The target is 2-C-methyl-D-erythritol 4-phosphate cytidylyltransferase (IspD) from Wigglesworthia glossinidia brevipalpis.

Target sequence: MINHPEIIVIFPAAGIGKRMGYKYPKQYIKIKNKTILEHSISLFIDKIYVKKILIAINKKDYWFNKLSILKNKKINIVIGGKSRTESVISALKFVSKVDWVLVHDAVRPCLHKNDLNKLLKVINISPFGAILAAPIYDTVKKSYGNFISHTIKRNKLWRALTPQLFNLKILINCLKIITSKGEIITDESSALEKCGYKLNLVHGRSDNIKITYPEDLNFANFFINNIKE

Starting antibody Fv, numbered sequentially along each chain: VH: QVQLVQSGAEVKKPGSSVKVSCKASGGTFNDYAMHWVRQAPGQGLEWIGYIIPIFGTAEYNQKFKDKATITADESTNTAYMELSSLRSEDTAVYYCAREGYESEGYLFDYWGQGTLVTVSS VL: DIQMTQSPSTLSASVGDRVTITCSASSSISDMHWYQQKPGKAPKLLIYAASSLESGVPARFSGSGSGTEFTLTISSLQPDDFATYYCQQYNSYPYTFGQGTKVEVK

This is the structural model for those sequences.
């Protein structure tokens, strides 16, 4: 038994990557002989403070069992739901004896160690949590159908990244409230926002990309080299 | 090539204090826990406590809770152990040891060379 | 605290001998390690999790056991193996070590 602070990491990985054009989920596409999912997990698996890694997979996932990372005792699978929120809730049922959780996208393989460290240090200054985020460089437009409505001022706007760090008890309660009201959210931090909690914004690197389109694979291949170096 | 390099031997009088350092190189200091273990001359190994540098939290064997203070400095990748109110029975070699994780479990994968602390009356 | 008791305290052996060292825990444990230590040197991890061989450790070393009884075996003793061996429970704080077994030249 280890008495040091312990964190559980949740990977919602039950989604389908239709924009990539592959017949199988995009997290299983390989870059440098490892799947995107394996790259996304690899930064966390060796950390002394990571007690367990919970991966929420699709109920019809036939690819996960072929991964060598499954042999690592920290890796546990759960069956996810039809939404990101349902998948996170399913994983939270297996979380105990920790005060903090991280939620990280299964398709963000380019996270830098220094960004993770900055995020985790928020445990010392916040009872609620934080997210990694990066500034928006491009002009932001609001649409109405296929037309431009207007330009949104981008000062003080940020792209939300992952990992996102949460107080376990608060996250569970906020997700219960949001789901009981039938509200739709795009990330877990918005559940805490809607419940009135103030989350810290931690400046992260812009190369912490989410693999969404085929061209992102080339960027990820380049950025993964920089992490290894 | 992870290396743990400890400060040099110390000779101290009873009632004084000593601070032993353990500098880590070749790896990530914040990813691991740093433990302290002592070995009195001709005797076995005794666990003192540990620190997790990223969180700054230390835990102690109850036997040493009033004797040892463990700290870490992330900027220099160095862990410290201060021993207070030294007595002759505190004469020992003090080791730092890194706690890591391999797929089969937790383990002390790297050890410092040891620091002899001699307390003579 | 969990007490770890090694047997024997000292063992005289020749090169080529099969050497067996035992370690008994005062209560049931699920996690324990074996170390080798030479004079003036830090302990070196040999076996973790009772039976898992650390990287770079020769295959002549093996560990077995569960519950309260654990064994380190050297199948064919080599000159480099004359040293003191320690078991350690890694189950709960405070971590505790056996008193050591010195393996020396016969």
């Amino acid at each position: 038994m280890i008495n040091h602070p312990e964190i559980i990491v949740i990977f919602p990985a039950a989604g389908i990557g239709k924009r990539m054009g592959y017949k199988y989920p995009k997290q299983y596409i390989k870059i440098k002989n490892k799947t995107i999912l394996e790259h996304s997990i690899s930064l966390f698996i060796d950390k002394i403070y990571v007690k367990k890694i919970l991966i929420a997979i699709n109920k019809k996932d036939y690819w996960f069992n072929k991964l060598s990372i499954l042999k690592n005792k920290k890796i546990n699978i759960v069956i996810g739901g039809k939404s990101r929120t349902e998948s996170v809730i399913s994983a939270l049922k297996f979380v105990s004896k920790v005060d903090w959780v991280l939620v990280h996208d299964a398709v963000r393989p380019c996270l830098h160690k220094n960004d993770l460290n900055k995020l985790l240090k928020v445990i010392n200054i916040s009872p609620f949590g934080a997210i990694l985020a990066a500034p928006i460089y491009d002009t932001v437009k609001k649409s109405y159908g296929n037309f431009i409505s207007h330009t949104i001022k981008r000062n003080k706007l940020w792209r939300a990244l992952t990992p996102q760090l949460f107080n376990l008890k608060i996250l569970i309660n906020c997700l219960k409230i949001i789901t009981s009201k039938g509200e739709i959210i795009t990330d877990e931090s918005s559940a805490l926002e809607k419940c009135g909690y103030k989350l810290n914004l931690v400046h992260g690197r812009s190369d912490n990309i989410k693999i969404t389109y085929p061209e992102d694979l080339n960027f990820a291949n380049f950025f993964i080299n920089n992490i290894k170096e | 090539q992870v290396q743990l390099v400890q400060s040099g031997a110390e000779v101290k009088k009873p009632g004084s204090s000593v601070k032993v350092s353990c500098k880590a190189s070749g790896g990530t200091f914040n990813d691991y826990a740093m433990h302290w273990v002592r070995q009195a001359p001709g005797q076995g190994l005794e666990w003192i406590g540990y620190i997790i540098p990223i969180f700054g939290t230390a835990e102690y064997n109850q036997k040493f809770k009033d004797k040892a203070t463990i700290t870490a400095d992330e900027s220099t990748n160095t862990a410290y152990m201060e021993l207070s109110s030294l007595r002759s029975e505190d004469t020992a070699v003090y080791y730092c040891a890194r706690e890591g994780y391999e797929s089969e479990g937790y383990l002390f994968d790297y050890w410092g060379q040891g620091t002899l602390v001699t307390v003579s009356s | 605290d969990i007490q770890m008791t090694q047997s024997p305290s000292t063992l005289s052996a020749s090169v080529g001998d099969r050497v067996t060292i035992t370690c008994s825990a005062s209560s049931s444990i699920s996690d324990m390690h074996w170390y080798q230590q030479k004079p003036g040197k830090a302990p070196k991890l040999l076996i973790y999790a009772a039976s898992s061989l650390e990287s770079g450790v020769p295959a002549r070393f093996s560990g077995s056991g569960s519950g309260t009884e654990f064994t380190l075996t050297i199948s064919s003793l080599q000159p480099d193996d004359f040293a003191t061996y320690y078991c350690q429970q890694y189950n709960s704080y405070p971590y505790t070590f056996g008193q050591g077994t010195k393996v020396e030249v016969k």

All structures and binding effects here come from computation, and none has been measured.

Q: Heavy N30 grazes target Y49 and N117, and heavy E99 rests against target I48. What do N30->S and E99->L do?

A: The predicted effect is neutral, so the starting design stays. S30 grazes only N117, and L99 still meets I48. Leucine suits a nonpolar neighbour in principle, but the pair shows no advantage.

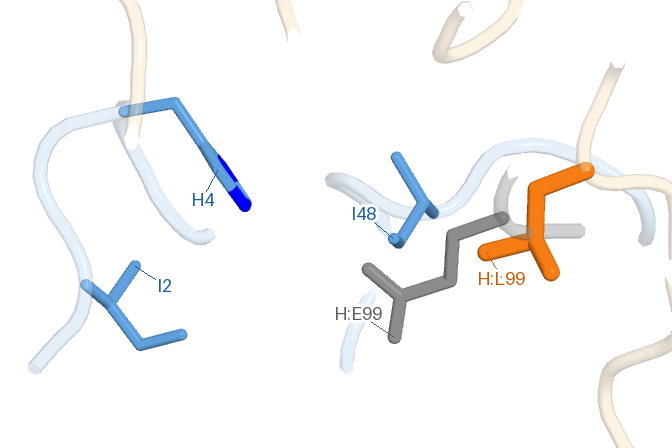
Heavy E99->L near target I2, H4 and I48, with the old side chain gray, the new one orange and target residues blue. Each close-up shows one of several predicted models, with close polar atoms joined by dashes; only those that persist from model to model count as bonds in the text.

Q: Heavy T57 lies just within reach of target P5. What if T57->I accompanies heavy N30->S?

A: Again the prediction hardly moves, and neither is kept. I57 settles against target N3 and H4, but the binder shifts, gaining some contacts and losing others, which may cancel out.

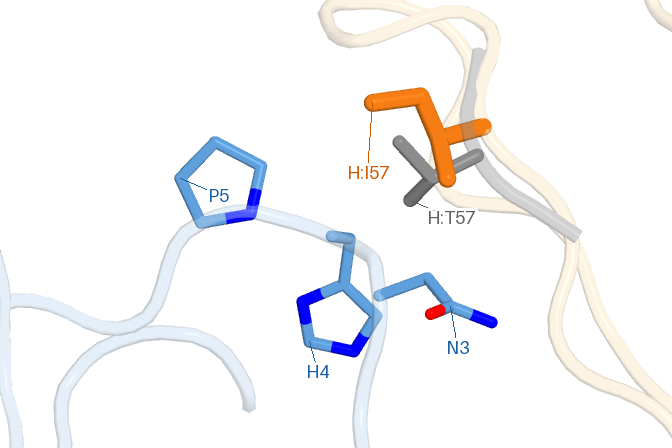
Heavy T57->I beside target N3, H4 and P5.

Q: Light S92 brushes target M1, and light Y93 leans on target N3. How do S92->D and Y93->W fare with heavy N30->S?

A: The predicted effect is strongly negative, and the candidate is dropped. It cannot be placed reliably on the target, so contacts offer no explanation. Since S30 is tolerated in earlier candidates, suspicion falls on the light mutations.

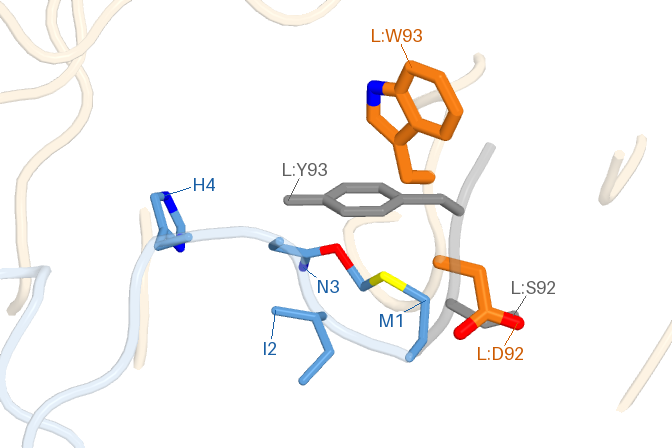
Light Y93->W and S92->D with target M1, I2, N3 and H4.

Q: Heavy G100 makes faint contact with target I48. What follows from G100->R, again with heavy N30->S?

A: Essentially no change is predicted, and the starting design remains. R100 only skims target D46 and I48, so its charge apparently finds no firm partner.

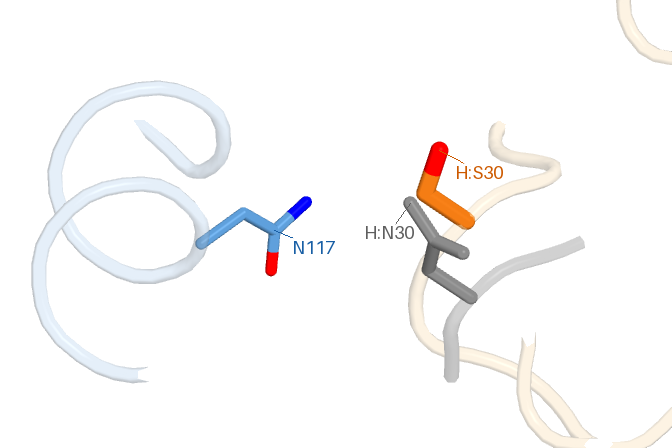
Heavy N30->S near target N117.

Q: Heavy I54 sits against target Y49, N117, L120 and K121. Heavy E104 forms a salt bridge with target K73, heavy G105 has no stable contact, and light Y90 meets target I2. What about heavy N30->S, I54->L, E104->S and G105->E with light Y90->H?

A: The predicted effect is positive, making this the best design so far. L54 keeps the same neighbours, E105 takes over the salt bridge, and S104 lies against K73 and hydrogen-bonds to its backbone. S30 and H90 make no lasting contact. Holding K73 by both charge and backbone may help, as may leucine's shape, but no mutation is isolated.

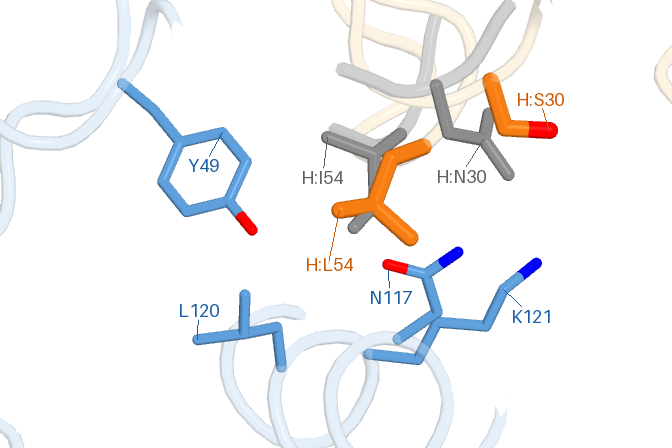
Heavy I54->L and N30->S with target Y49, N117, L120 and K121.

Q: Heavy Y101 touches target D46 and K74 and hydrogen-bonds to N72. Heavy Y106 touches target I48 and bonds to the V50 backbone, while heavy S104 holds target K73. What do Y101->W, S104->E and Y106->W bring?

A: A large negative effect is predicted, and all are discarded. No dependable structure emerges to explain it. Possibly the tryptophans are too bulky, or the lost hydroxyls matter.

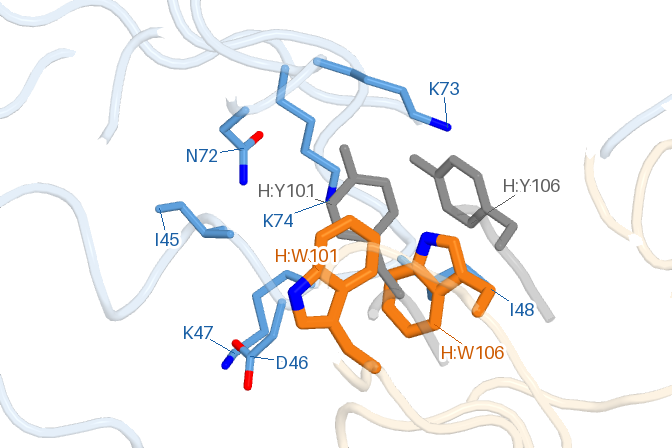
Heavy Y101->W and Y106->W among target I45 to I48 and N72 to K74.

Q: Heavy A33 grazes target I48, heavy E99 rests on it, heavy E59 meets target I2, and light S92 has no regular partner. How does a candidate with heavy A33->L, E59->I and E99->V plus light S92->Y compare?

A: Its predicted effect is strongly negative, so it is set aside. Its placement is too uncertain to reveal a cause, though crowding by larger side chains is one possibility.

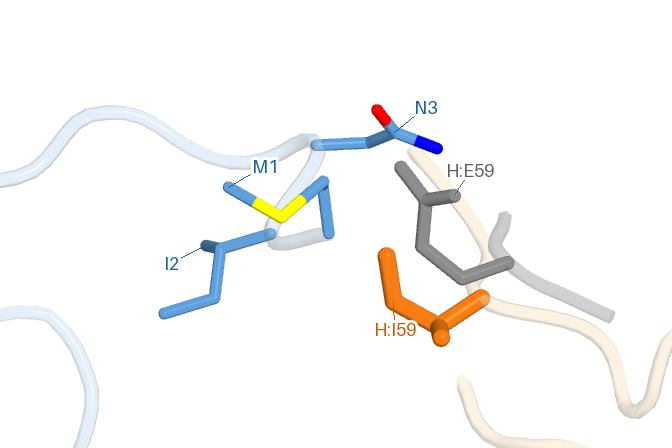
Heavy E59->I near target M1, I2 and N3, with the old binder laid onto the new pose.

Q: Heavy T57, E102 and S103 and light H90 now all lack stable target contacts. What happens with heavy T57->I, E102->T and S103->G and light H90->Y?

A: The predicted effect is slightly positive, and all four carry forward. I57 lies against target N3 and H4, Y90 brushes target I48, and T102 and G103 stay free. Heavy Y32 gains a hydrogen bond to target D46. Isoleucine's added surface may contribute, although the earlier candidate containing it is neutral.

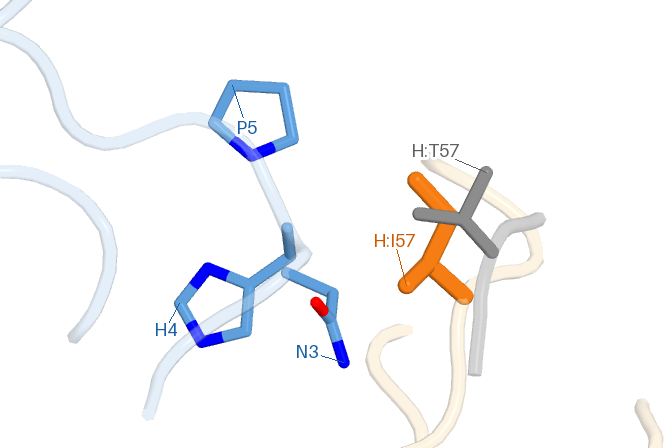
Heavy T57->I with target N3, H4 and P5.

Q: Heavy G27 has no steady partner, heavy L54 contacts target Y49, N117, L120 and K121, and heavy E99 contacts target I48. Where do G27->Y, L54->I and E99->Q lead?

A: To a strongly negative predicted effect, so none is retained. Y27 finds no partner, Q99 stays on I48, and I54 loses Y49. Isoleucine branches nearer the backbone and may fit this patch less well, but the contacts hardly explain so large a drop.

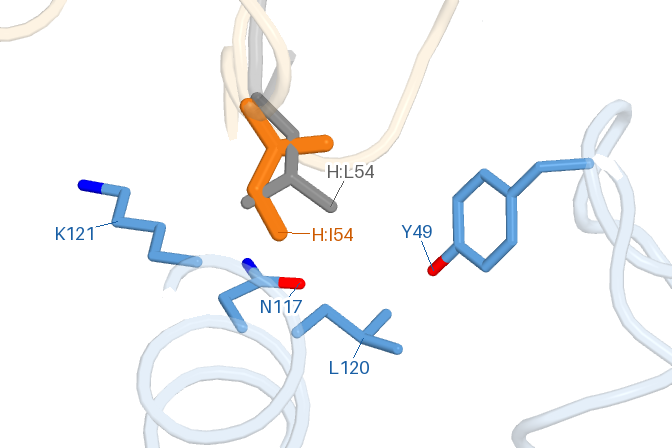
Heavy L54->I against target Y49, N117, L120 and K121.

Q: Heavy I57 lies on target N3 and H4, and heavy T102 is free. Suppose heavy L54->I comes instead with I57->Y and T102->E?

A: The predicted effect is negative, and the best design so far stands. I54 keeps leucine's neighbours, Y57 adds target P5, and E102 stays free. However, heavy I52 leaves target Y49 and heavy E59 stops resting on target H4. The mutations may disturb nearby packing, and I54 is common to both of these setbacks.

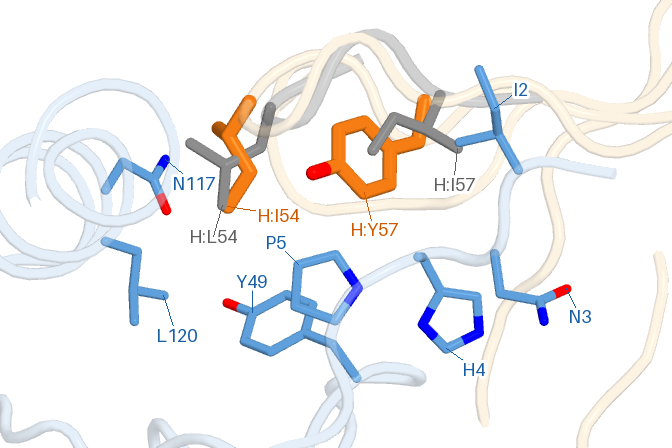
Heavy L54->I and I57->Y with target I2 to P5, Y49, N117 and L120.

Q: Heavy E99 rests on target I48, light Y90 brushes it, and heavy S104 now only skims target N72 and K73. What of heavy E99->Q and S104->T with light Y90->H?

A: A small positive effect is predicted, and this becomes the best design so far. Q99 keeps I48, T104 presses against K73, and H90 loses touch. Heavy A33 also closes onto I48, and heavy F55 onto target L120. An uncharged residue may sit more comfortably beside I48, but the earlier L99, V99 and Q99 candidates show that this guarantees nothing.

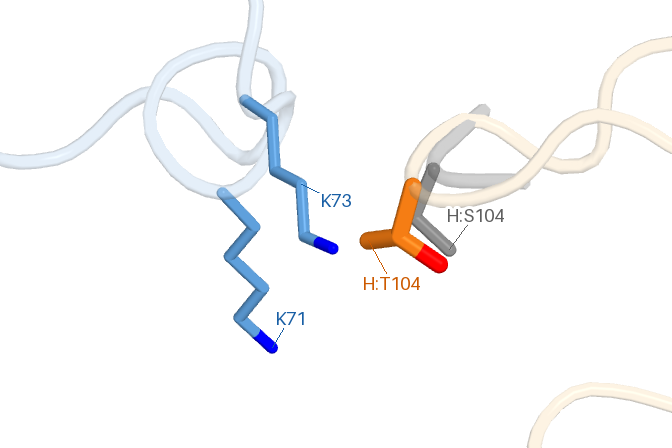
Heavy S104->T near target K71 and K73.

Q: Heavy T28 touches and hydrogen-bonds to target K113. Heavy Y50 does likewise with target H4 and also meets I48. What results from T28->L and Y50->W?

A: In the prediction the effect is negative, and both are dropped. L28 and W50 keep those neighbours without the hydrogen bonds, and heavy E59 loses a bond to target N3. Lost polar contacts are a plausible cause, though the two mutations cannot be separated.

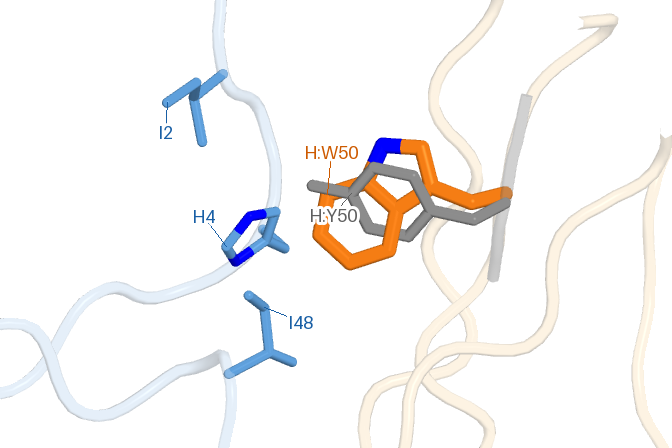
Heavy Y50->W beside target I2, H4 and I48.

Q: With heavy T28 bonded to target K113 and heavy T104 against target K73, what do T28->P and T104->S do?

A: Their predicted effect is slightly positive, and both are kept. P28 touches K113 without a hydrogen bond, while S104 keeps K73 and adds a bond to its backbone. This suggests that the bond at heavy 28 is dispensable, and points toward W50 in the previous candidate.

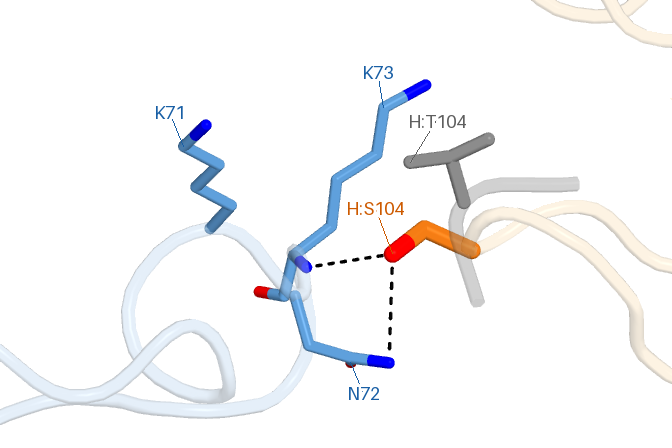
Heavy T104->S with target K71, N72 and K73.

Q: Heavy P28 leans on target K113, while heavy T102 and light S30 have no lasting contacts. How about heavy P28->T and T102->R with light S30->D?

A: The predicted effect is neutral, so nothing is adopted. T28 regains its hydrogen bond, D30 forms a salt bridge with target K73, and R102 stays free. Heavy A33 and Y50 both come away from target I48, perhaps offsetting the polar gains.

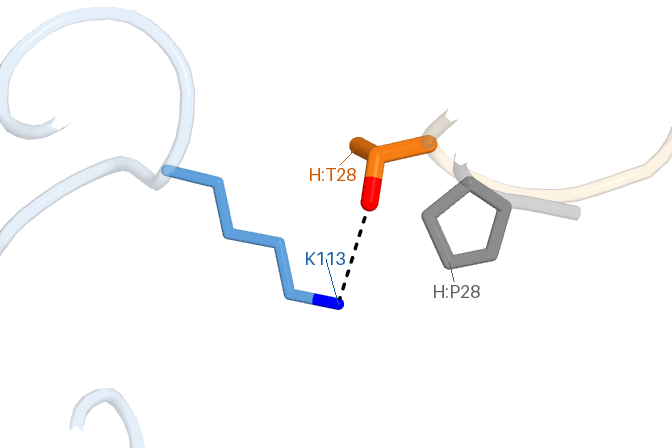
Heavy P28->T beside target K113.

Q: Heavy L107 makes no stable target contact. What if L107->Y accompanies heavy P28->T, next to target K113?

A: This candidate has a negative predicted effect and is not kept. T28 touches K113 without bonding, Y107 finds no partner, and heavy S104 loses its bond to the target K73 backbone. The larger ring may act indirectly by reshaping the loop.

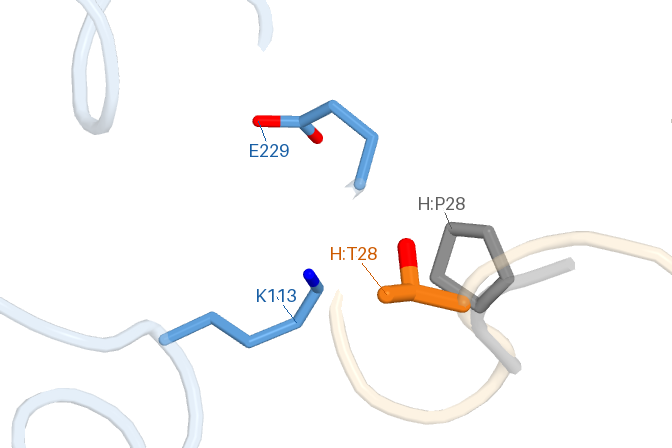
Heavy P28->T with target K113 and E229.

Q: Heavy E105 forms a salt bridge with target K73. What does E105->L do alone?

A: The prediction is about level, and E105 stays. L105 only grazes K73 and heavy S104 lets go of it, but light S30 gains a hydrogen bond to that lysine. The salt bridge appears replaceable, perhaps because the flexible lysine finds another partner.

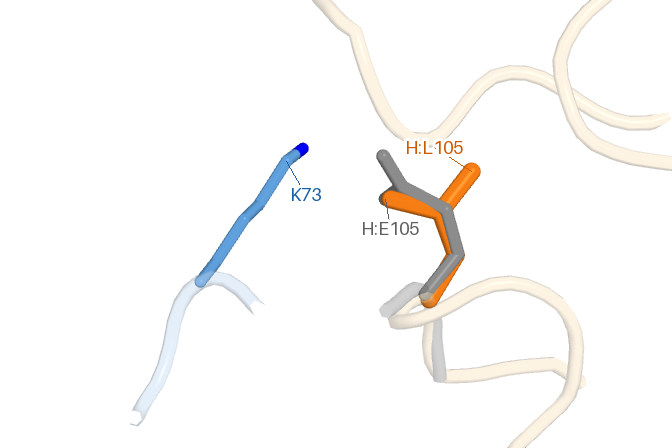
Heavy E105->L near target K73.

The best design overall carries heavy T28->P, N30->S, I54->L, T57->I, E99->Q, E102->T, S103->G, E104->S and G105->E, plus light Y90->H. Their combined predicted effect is strongly positive relative to the start, with moderate confidence in the modelled interface.

Final design: VH: QVQLVQSGAEVKKPGSSVKVSCKASGGPFSDYAMHWVRQAPGQGLEWIGYIIPLFGIAEYNQKFKDKATITADESTNTAYMELSSLRSEDTAVYYCARQGYTGSEYLFDYWGQGTLVTVSS VL: DIQMTQSPSTLSASVGDRVTITCSASSSISDMHWYQQKPGKAPKLLIYAASSLESGVPARFSGSGSGTEFTLTISSLQPDDFATYYCQQHNSYPYTFGQGTKVEVK

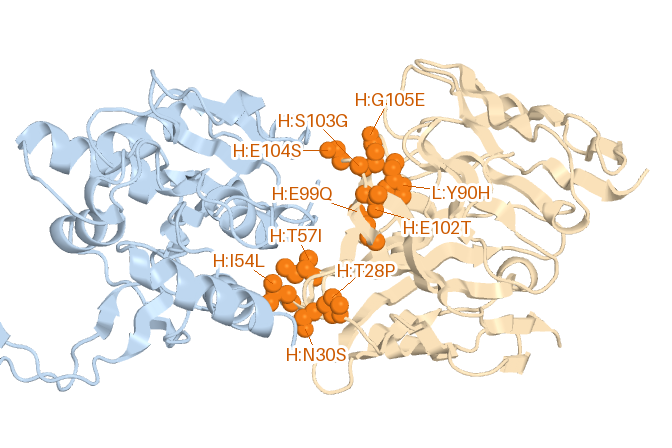
The final complex, with the target pale blue, the binder pale orange and side chains that differ from the start as orange spheres.

The predictions favor an interface carried mostly by the heavy chain, with nonpolar side chains of the proper shape. Heavy L54 covers target Y49, N117, L120 and K121, supported by heavy I52 and F55, while heavy I57 meets target N3 and H4. Target I48 is surrounded by heavy A33, Y50, I52, Q99 and Y106.

Around this packing, the favored design uses hydrogen-bonding side chains: heavy Y50 and E59 at the target's N-terminus, heavy Y32 at target D46, heavy Y101 at target N72, and a small heavy S104 at the target K73 backbone. Acidic heavy D31, E74 and E105 pair with target lysines, although E105 can give way to leucine at little predicted cost.

The predictions argue against returning to isoleucine at heavy 54, replacing interface tyrosines with tryptophan, or enlarging heavy 33 or 107. Each of these warnings is an inference from mutations made in groups.